The starting design was a nanobody (VHH) directed against an ABC transporter from Planctomycetaceae, of which the sequence here may be a single domain.

Target sequence: MKFQLVLQFNGAVISDYDSLVDLESVLIDQIQVDGKTIVDGHDFGSSEMNLFMTVDDPAKVLSQIRTQIEHPLMNRFKAGYRPVSEDGFHAIWPESLHEFSIK

Starting nanobody: DVQLVESGGGLVQPGGSLRLSCAYSGSGYTVIEMDWYRQAPGKERELVAGILIAENLGADSTNYADSVKGRFTISRDSAKNTVYLQMNSLKPEDTAVYYCNAFVLYDDDLYDYWGQGTQVTVSS

Backbone model:
Amino acid sequence: MKFQLVLQFNGAVISDYDSLVDLESVLIDQIQVDGKTIVDGHDFGSSEMNLFMTVDDPAKVLSQIRTQIEHPLMNRFKAGYRPVSEDGFHAIWPESLHEFSIK
Amino acid sequence: DVQLVESGGGLVQPGGSLRLSCAYSGSGYTVIEMDWYRQAPGKERELVAGILIAENLGADSTNYADSVKGRFTISRDSAKNTVYLQMNSLKPEDTAVYYCNAFVLYDDDLYDYWGQGTQVTVSS
Repeated sequence: MKFQLVLQFNGAVISDYDSLVDLESVLIDQIQVDGKTIVDGHDFGSSEMNLFMTVDDPAKVLSQIRTQIEHPLMNRFKAGYRPVSEDGFHAIWPESLHEFSIK
Repeated sequence: DVQLVESGGGLVQPGGSLRLSCAYSGSGYTVIEMDWYRQAPGKERELVAGILIAENLGADSTNYADSVKGRFTISRDSAKNTVYLQMNSLKPEDTAVYYCNAFVLYDDDLYDYWGQGTQVTVSS
């Protein structure tokens, strides 16, 4: 089963679009896409910015990202996932996050 | 709201030591990361050290700028809501205003908060 994993940034706090695009490129280069993880792009708005991935195991991939990627924006996001067949998200990061949604 | 108060700055001779403190207060937030930045006259603010706060009482993750590795140590006391920067073997180049930064989760959103800064001067 495939899931959508989303990394979401607060546009009022993170205003450097170039830094977010650079993070997306780092995820492409360092998170192997050999049939398991695909970096699907981004949706940058005025109040939220999203990076989208298609993954087999959201918890495993998130753990890989948080432990293996070195980037100024690491750990400065909240994250959610959903089965690609469903509309509702499950909050996954930070651990104390209650709800996750995309506008 | 999160409030941050730095203390512990001052005048010290080269080779000396100082310990900076950053006390954070407020309610309804979870601290994700605490960082120390510094800004010398005529220079841009730069990251000095950071500590990623473990949510499950595991070990915190720390990082340091190359220029301070081996001389500075970041730590925290969760019982006192305080982060420390132990600065040893101080050099004139460490002269700067030092700022504490907290990255927090508040009401399911992520925010940065900054302290007012504390002056560190290393001079003979």

All structures and binding effects described here came from computational prediction, not from experiment. Residues are numbered sequentially along each chain, without an antibody numbering scheme.

The nanobody engaged the target mainly through its third binding loop, CDR3. Its Phe103 lay against target Arg76, its Leu105 against target Pro94, Ser96 and Leu97, and its Leu110 against target Phe77 and Lys78. Binder Asp108 hydrogen-bonded to target Lys78, His98 and Glu99, while binder Asp109 and Asp112 formed salt bridges with target Lys78 and Arg76, respectively. From CDR1, Ile32 touched target Pro94. From CDR2, Leu52 met target Asn75, and Glu55 sat near the similarly charged target Glu95.

## Variant 1: I32V

The I32V variant was predicted to bind better than the starting design. Valine, one carbon smaller than isoleucine, still rested on target Pro94. Elsewhere, binder Leu52 reached target Trp93, while binder Asp112 lost its salt bridge to target Arg76. The smaller side chain may have let the loops settle differently. This variant became the running best.

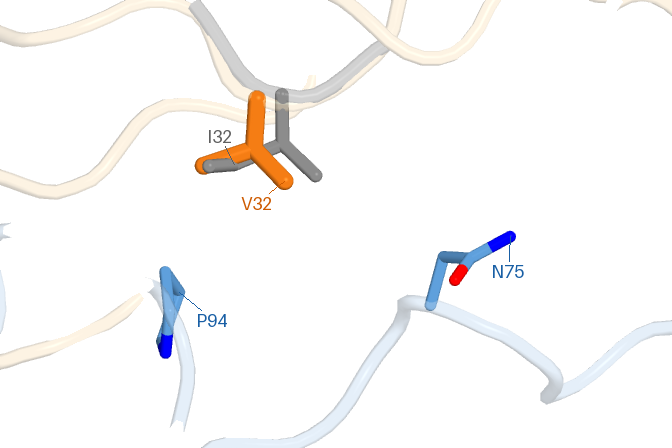
I32V beside target Asn75 and Pro94, with the old side chain in gray, the new one in orange and target residues in blue. These views use one predicted model apiece and draw its polar contacts as dashes; the text follows the consensus of the predictions, so the two can differ.

## Variant 2: I53L

Predicted affinity was essentially unchanged by I53L. Neither isomer made a lasting contact with the target from this CDR2 position, so moving the branch point apparently mattered little. The substitution was not kept.

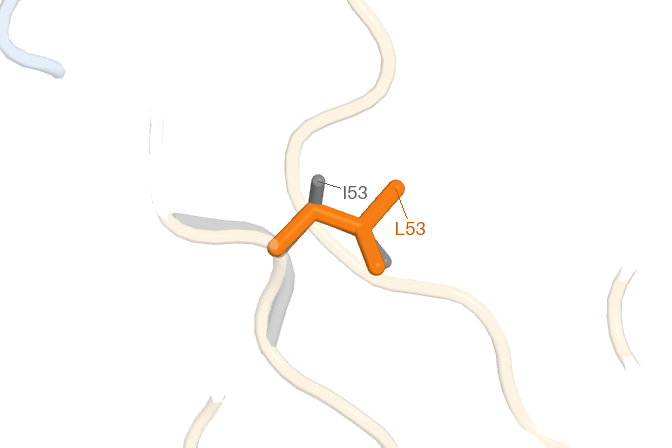
I53L, with no target residue near enough to be drawn.

## Variant 3: N56S

For N56S, the predicted effect was neutral. Binder Asn56 in CDR2 had hydrogen-bonded to target Glu95, which the shorter serine only grazed. That bond seemed to contribute little, as is common when water can replace a polar partner. The running best stayed as it was.

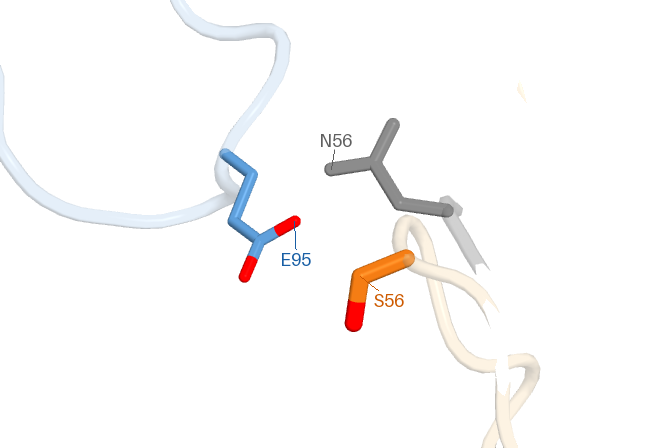
N56S next to target Glu95.

## Variant 4: L52T

With L52T, predicted affinity decreased. Binder Leu52 had spanned target Asn75 and Trp93, whereas threonine retained only the tryptophan contact, probably because it is shorter and more polar. Binder Asp112 regained its salt bridge to target Arg76 but left target Val13. Leucine was retained.

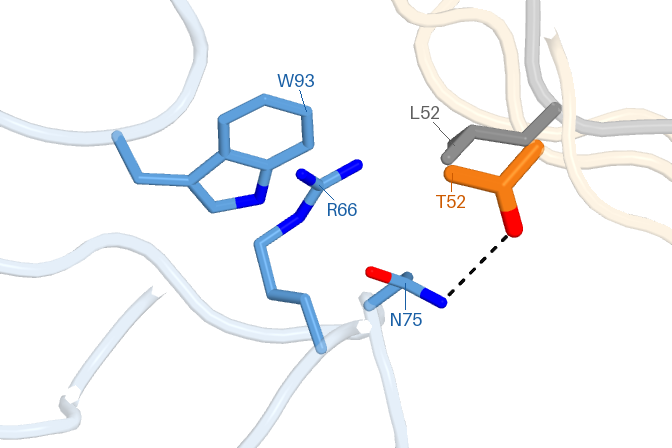
L52T among target Arg66, Asn75 and Trp93.

## Variant 5: L110E

The predicted effect of L110E was strongly negative. In CDR3, Leu110 had nestled against target Phe77 and Lys78, its backbone hydrogen-bonded to target Asn10. The variant could not be placed reliably on the target and was dropped. Despite the nearby lysine, burying a carboxylate against an aromatic ring was probably too costly.

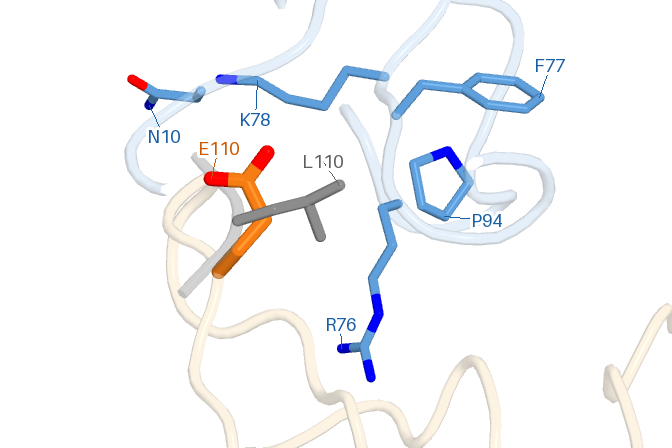
L110E with target Asn10, Arg76, Phe77, Lys78 and Pro94.

## Variant 6: I53L+A54L+E55G+N56S

The CDR2 combination I53L+A54L+E55G+N56S was predicted to bind better. Glycine at binder position 55 removed a negative charge near target Glu95, along with contacts to target Ser96. Binder Ser56 hydrogen-bonded to that glutamate through both backbone and side chain, and the backbone of binder Leu53 bonded to target Arg66 and Asn75. Binder Leu54 made only glancing contact. CDR1 gained hydrogen bonds too, from Thr30 to target Ser96 and from the Val32 backbone to target Asn75.

Relief of charge repulsion and the flexibility of glycine may have let the loop reseat. I53L and N56S had each been neutral alone, but no single substitution could be credited here. All four entered the running best.

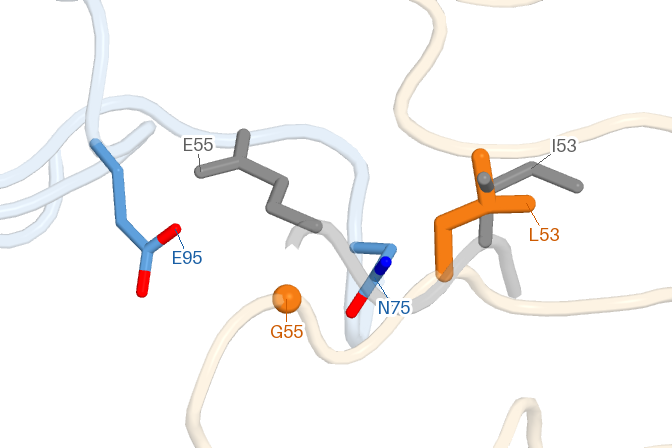
E55G and I53L near target Asn75 and Glu95, with the old binder laid onto the new pose.

## Variant 7: T30S

T30S decreased predicted affinity and was not kept. Serine preserved the hydrogen bond from this CDR1 position to target Ser96, but the backbone of binder Leu53 lost its bond to target Arg66. The local contacts did not explain the result, although threonine's methyl group may have helped hold the loop in shape.

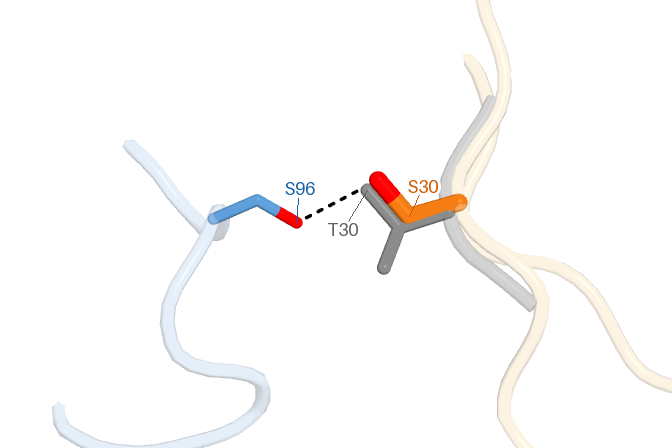
T30S beside target Ser96.

## Variant 8: F103L

The F103L variant was predicted to bind far worse. The ring of binder Phe103 had covered target Val13, Ile14 and Arg76, but leucine reached only the arginine. Binder Glu33 also lost its salt bridge to that arginine, although binder Asp112 gained one. A broad, flat ring seemed necessary to span this patch, and phenylalanine stayed.

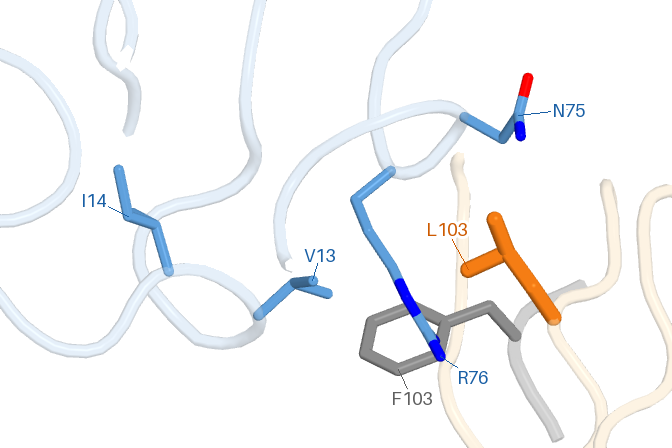
F103L with target Val13, Ile14, Asn75 and Arg76.

## Variant 9: V32D+L53I+F103Y+L110W

Predicted affinity decreased sharply with V32D+L53I+F103Y+L110W, and no dependable binding arrangement emerged. Aspartate put a charge where binder Val32 had touched target Trp93 and Pro94, while tyrosine and tryptophan enlarged CDR3 side chains lying against target Arg76. Either buried charge or crowding could have been responsible. The set was discarded.

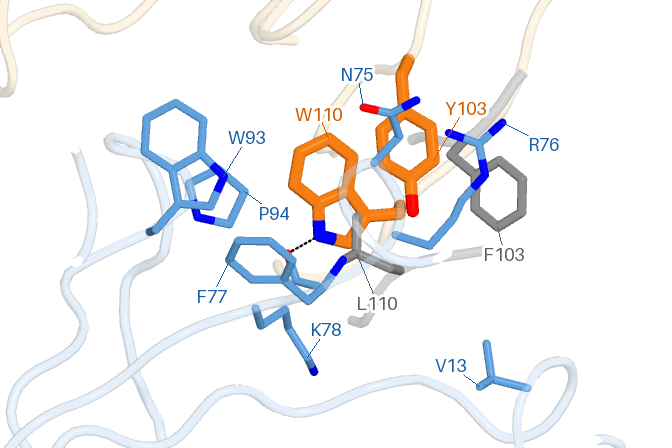
L110W and F103Y amid target residues including Val13, Arg76, Phe77 and Pro94.

## Variant 10: L52F+G55K+Y111N+D112S

Together, L52F+G55K+Y111N+D112S had a strongly negative predicted effect. Binder Phe52 still met target Asn75, binder Ser112 still met target Val13, and binder Asn111 gained a hydrogen bond to target Asn10. The new lysine found no steady partner. However, binder Val32 lost its hold on target Asn75 and Pro94, suggesting that the disturbance spread to CDR1. None of the substitutions was carried forward.

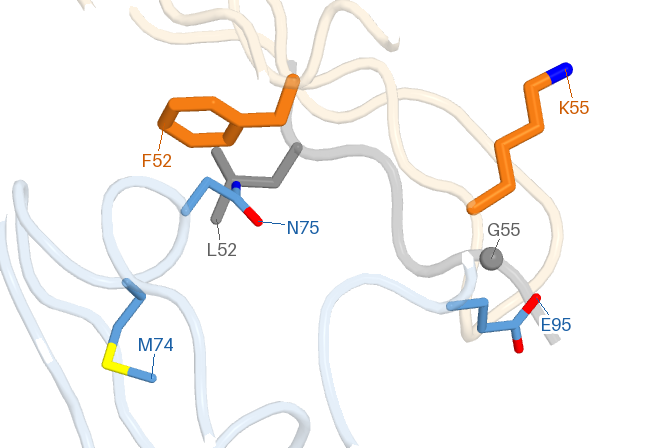
L52F and G55K with target Met74, Asn75 and Glu95.

## Variant 11: L110I

With L110I, predicted affinity increased. Isoleucine kept the backbone hydrogen bond to target Asn10 and the contacts with target Arg76 and Phe77, but leaned on target Pro94 in place of Lys78. Branching closer to the backbone may have fitted this site better, outweighing the hydrogen bonds lost from binder Tyr37 to target Arg76 and from binder Leu53 to target Arg66. This variant became the running best.

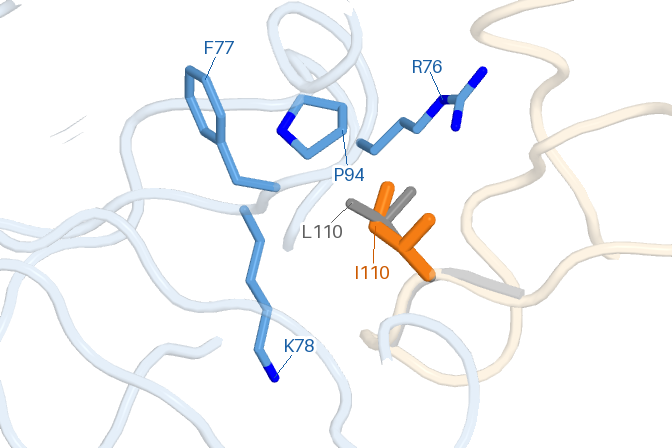
L110I against target Arg76, Phe77, Lys78 and Pro94.

## Variant 12: T30R+E33G+F103I+D109E

The variant carrying T30R+E33G+F103I+D109E was predicted to bind far worse and was set aside. Binder Arg30 and Glu109 preserved the polar links to target Ser96 and Lys78, respectively. Glycine, however, erased the salt bridge from binder position 33 to target Arg76, and binder Ile103 no longer reached target Val13. Backbone bonds to target Asn75 and Arg66 also vanished. These losses plausibly contributed, but their shares could not be separated.

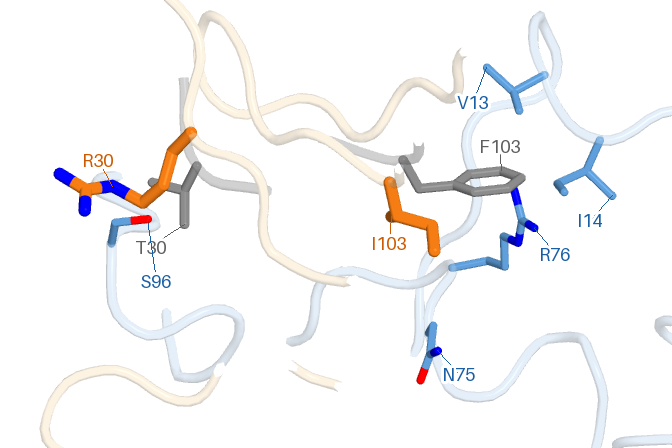
F103I and T30R with target Val13, Ile14, Asn75, Arg76 and Ser96.

## Variant 13: F103Y

The predicted effect of F103Y was negative. Tyrosine kept the ring contacts with target Val13 and Arg76 and added a hydrogen bond to the arginine, while the backbone of binder Leu54 lost its bond to target Arg66. A new hydrogen bond need not be a net gain: accommodating the hydroxyl and stripping its water may have cost more. Phenylalanine remained.

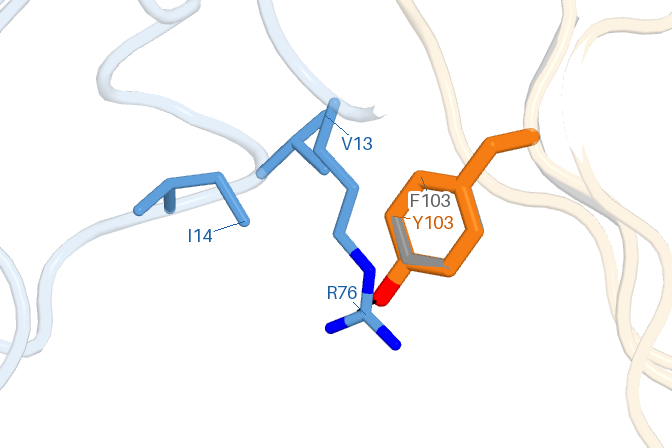
F103Y beside target Val13, Ile14 and Arg76.

## Variant 14: S56D+D109E+I110P+Y111F

S56D+D109E+I110P+Y111F greatly decreased predicted affinity, and the nanobody shifted on the target. Binder Asp56 lost the bonds serine had made to target Glu95, possibly through charge repulsion. Binder Pro110, which has no backbone amide hydrogen, lacked the earlier bond to target Asn10. Binder Glu109 still paired with target Lys78 and binder Phe111 settled on target Val13, but CDR1 lost polar contacts. No single cause was isolated, and the running best stood.

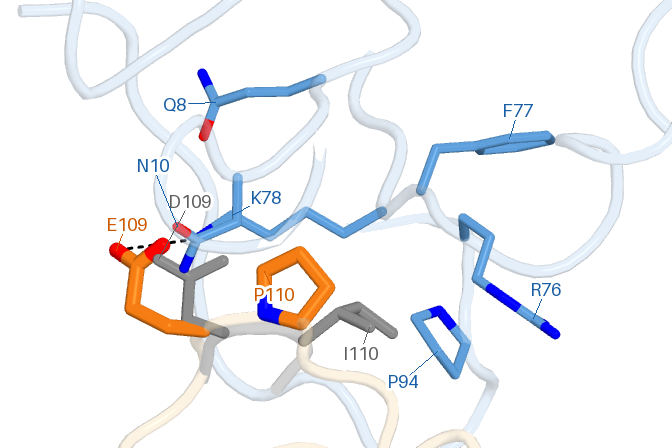
I110P and D109E among target residues including Asn10, Phe77 and Lys78.

## Variant 15: F103E

With F103E, the nanobody was predicted to bind far worse. Glutamate removed the ring that had bridged target Val13 and Arg76, and the complex could no longer be modelled with confidence. Any attraction to the arginine apparently could not replace that nonpolar surface, so the substitution was dropped.

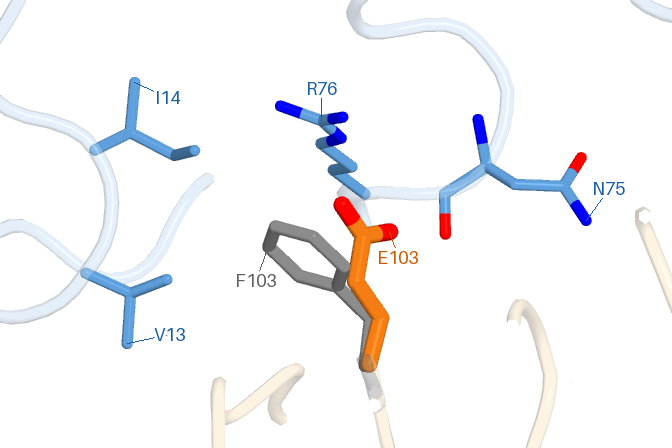
F103E laid onto the earlier design's pose, with target Val13, Ile14, Asn75 and Arg76.

## Variant 16: I110T

I110T had a strongly negative predicted effect. Threonine maintained the backbone bond to target Asn10 but gave up the packing against target Arg76, Phe77 and Pro94. The binder's backbone bonds to target Asn75 disappeared as well. Since threonine branches at the same carbon as isoleucine, the site seemed to need nonpolar bulk as well as shape. Isoleucine stayed.

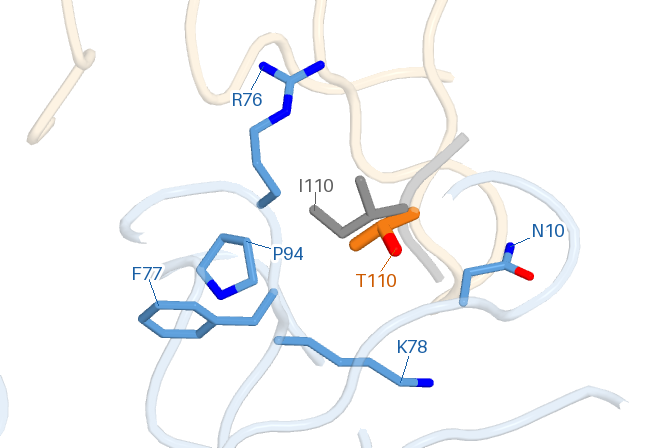
I110T with target Asn10, Arg76, Phe77, Lys78 and Pro94.

## Variant 17: L53I+D108T+I110L+D112N

Predicted affinity decreased steeply for L53I+D108T+I110L+D112N, which bound in a different pose. Binder Asp108 had held target Lys78, His98 and Glu99 through hydrogen bonds, whereas threonine made only a backbone bond to target Arg76. Binder Leu110 now bonded to target Asn75, and binder Asn112 to target Ser96. Losing the aspartate's network may have released CDR3, though D108T was never tested alone. The set was not kept.

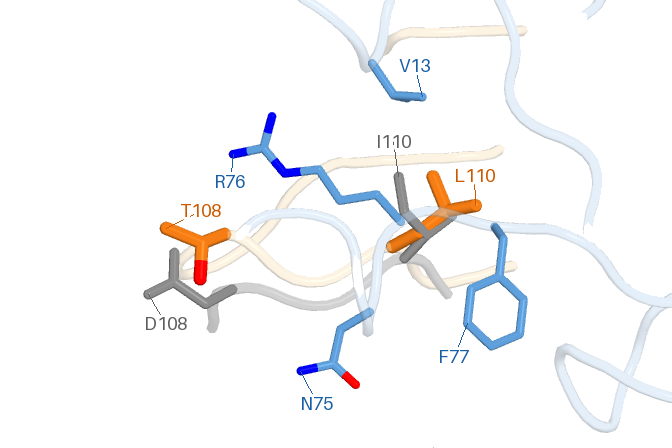
I110L and D108T near target Val13, Asn75, Arg76 and Phe77, with the old binder laid onto the new pose.

## Variant 18: L52H

The L52H variant was predicted to bind far worse. Binder Leu52 had rested against target Asn75, but histidine merely brushed that residue and target Met74. As with threonine earlier, a more polar side chain seemed unable to reproduce leucine's fit, and the running best was unchanged.

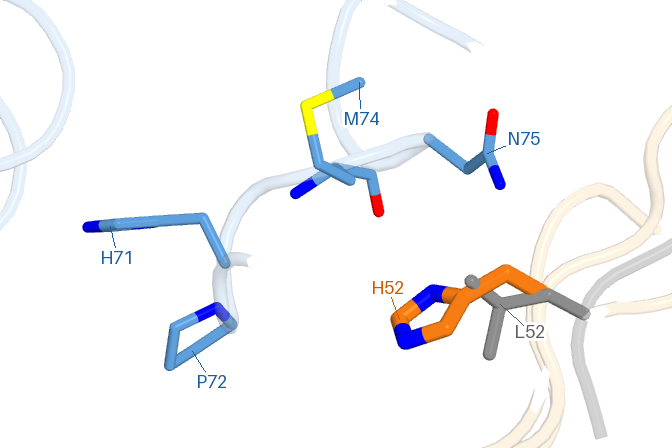
L52H near target His71, Pro72, Met74 and Asn75.

## Variant 19: D109Y

For D109Y, the predicted effect was strongly negative. In CDR3, Asp109 had touched target Asn10 and formed a salt bridge with target Lys78. With tyrosine, the nanobody's placement became uncertain, perhaps because of the lost charge, the added bulk or both. Aspartate was retained.

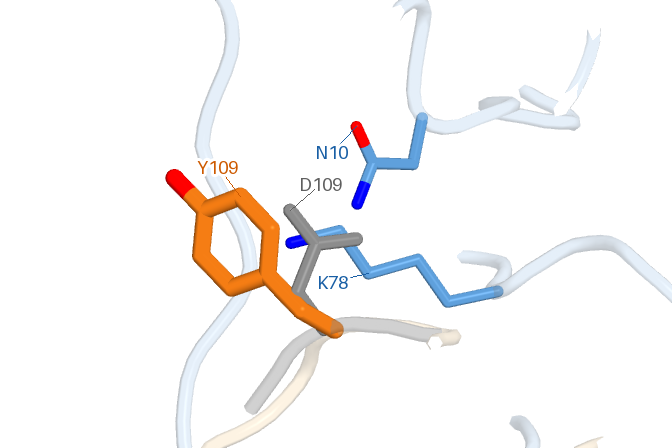
D109Y laid onto the earlier design's pose, beside target Asn10 and Lys78.

## The final design

The best design overall was variant 11, carrying I32V+I53L+A54L+E55G+N56S+L110I. It was predicted to bind far better than the starting nanobody, with a confidently modelled interface.

Final nanobody: DVQLVESGGGLVQPGGSLRLSCAYSGSGYTVVEMDWYRQAPGKERELVAGILLLGSLGADSTNYADSVKGRFTISRDSAKNTVYLQMNSLKPEDTAVYYCNAFVLYDDDIYDYWGQGTQVTVSS

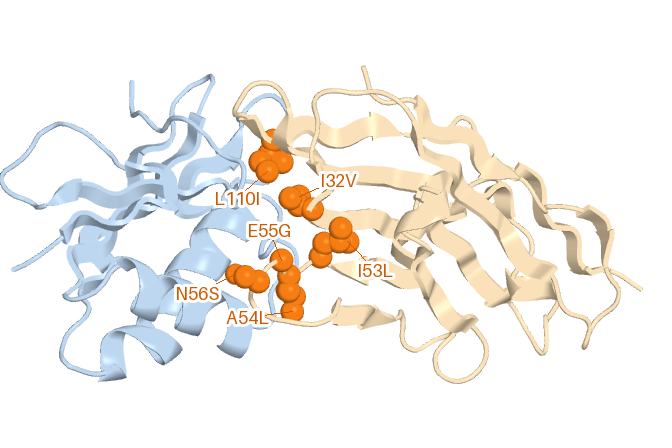
The whole final complex, with the target in pale blue, the binder in pale orange and side chains that differ from the start as orange spheres.

The predictions favored a nonpolar core in CDR3: phenylalanine at binder position 103 across target Val13 and Arg76, and isoleucine at binder position 110 against target Arg76, Phe77 and Pro94. Binder Leu105 covered target Pro94, Ser96 and Leu97, though it was never varied. Around this core, acidic side chains met basic or polar partners, with binder Glu33 and Asp35 at target Arg76, binder Asp109 at target Lys78, and binder Asp108 at target His98.

In the other binder loops, the predictions favored threonine at 30, a compact valine at 32 and leucine at 52. They also favored a CDR2 that offered backbone hydrogen bonds to target Arg66 and Asn75 and small, uncharged residues to target Glu95. The changes to avoid were polar or charged side chains at binder positions 52 and 110, removal or hydroxylation of the ring at 103, and a bulky neutral residue at 109.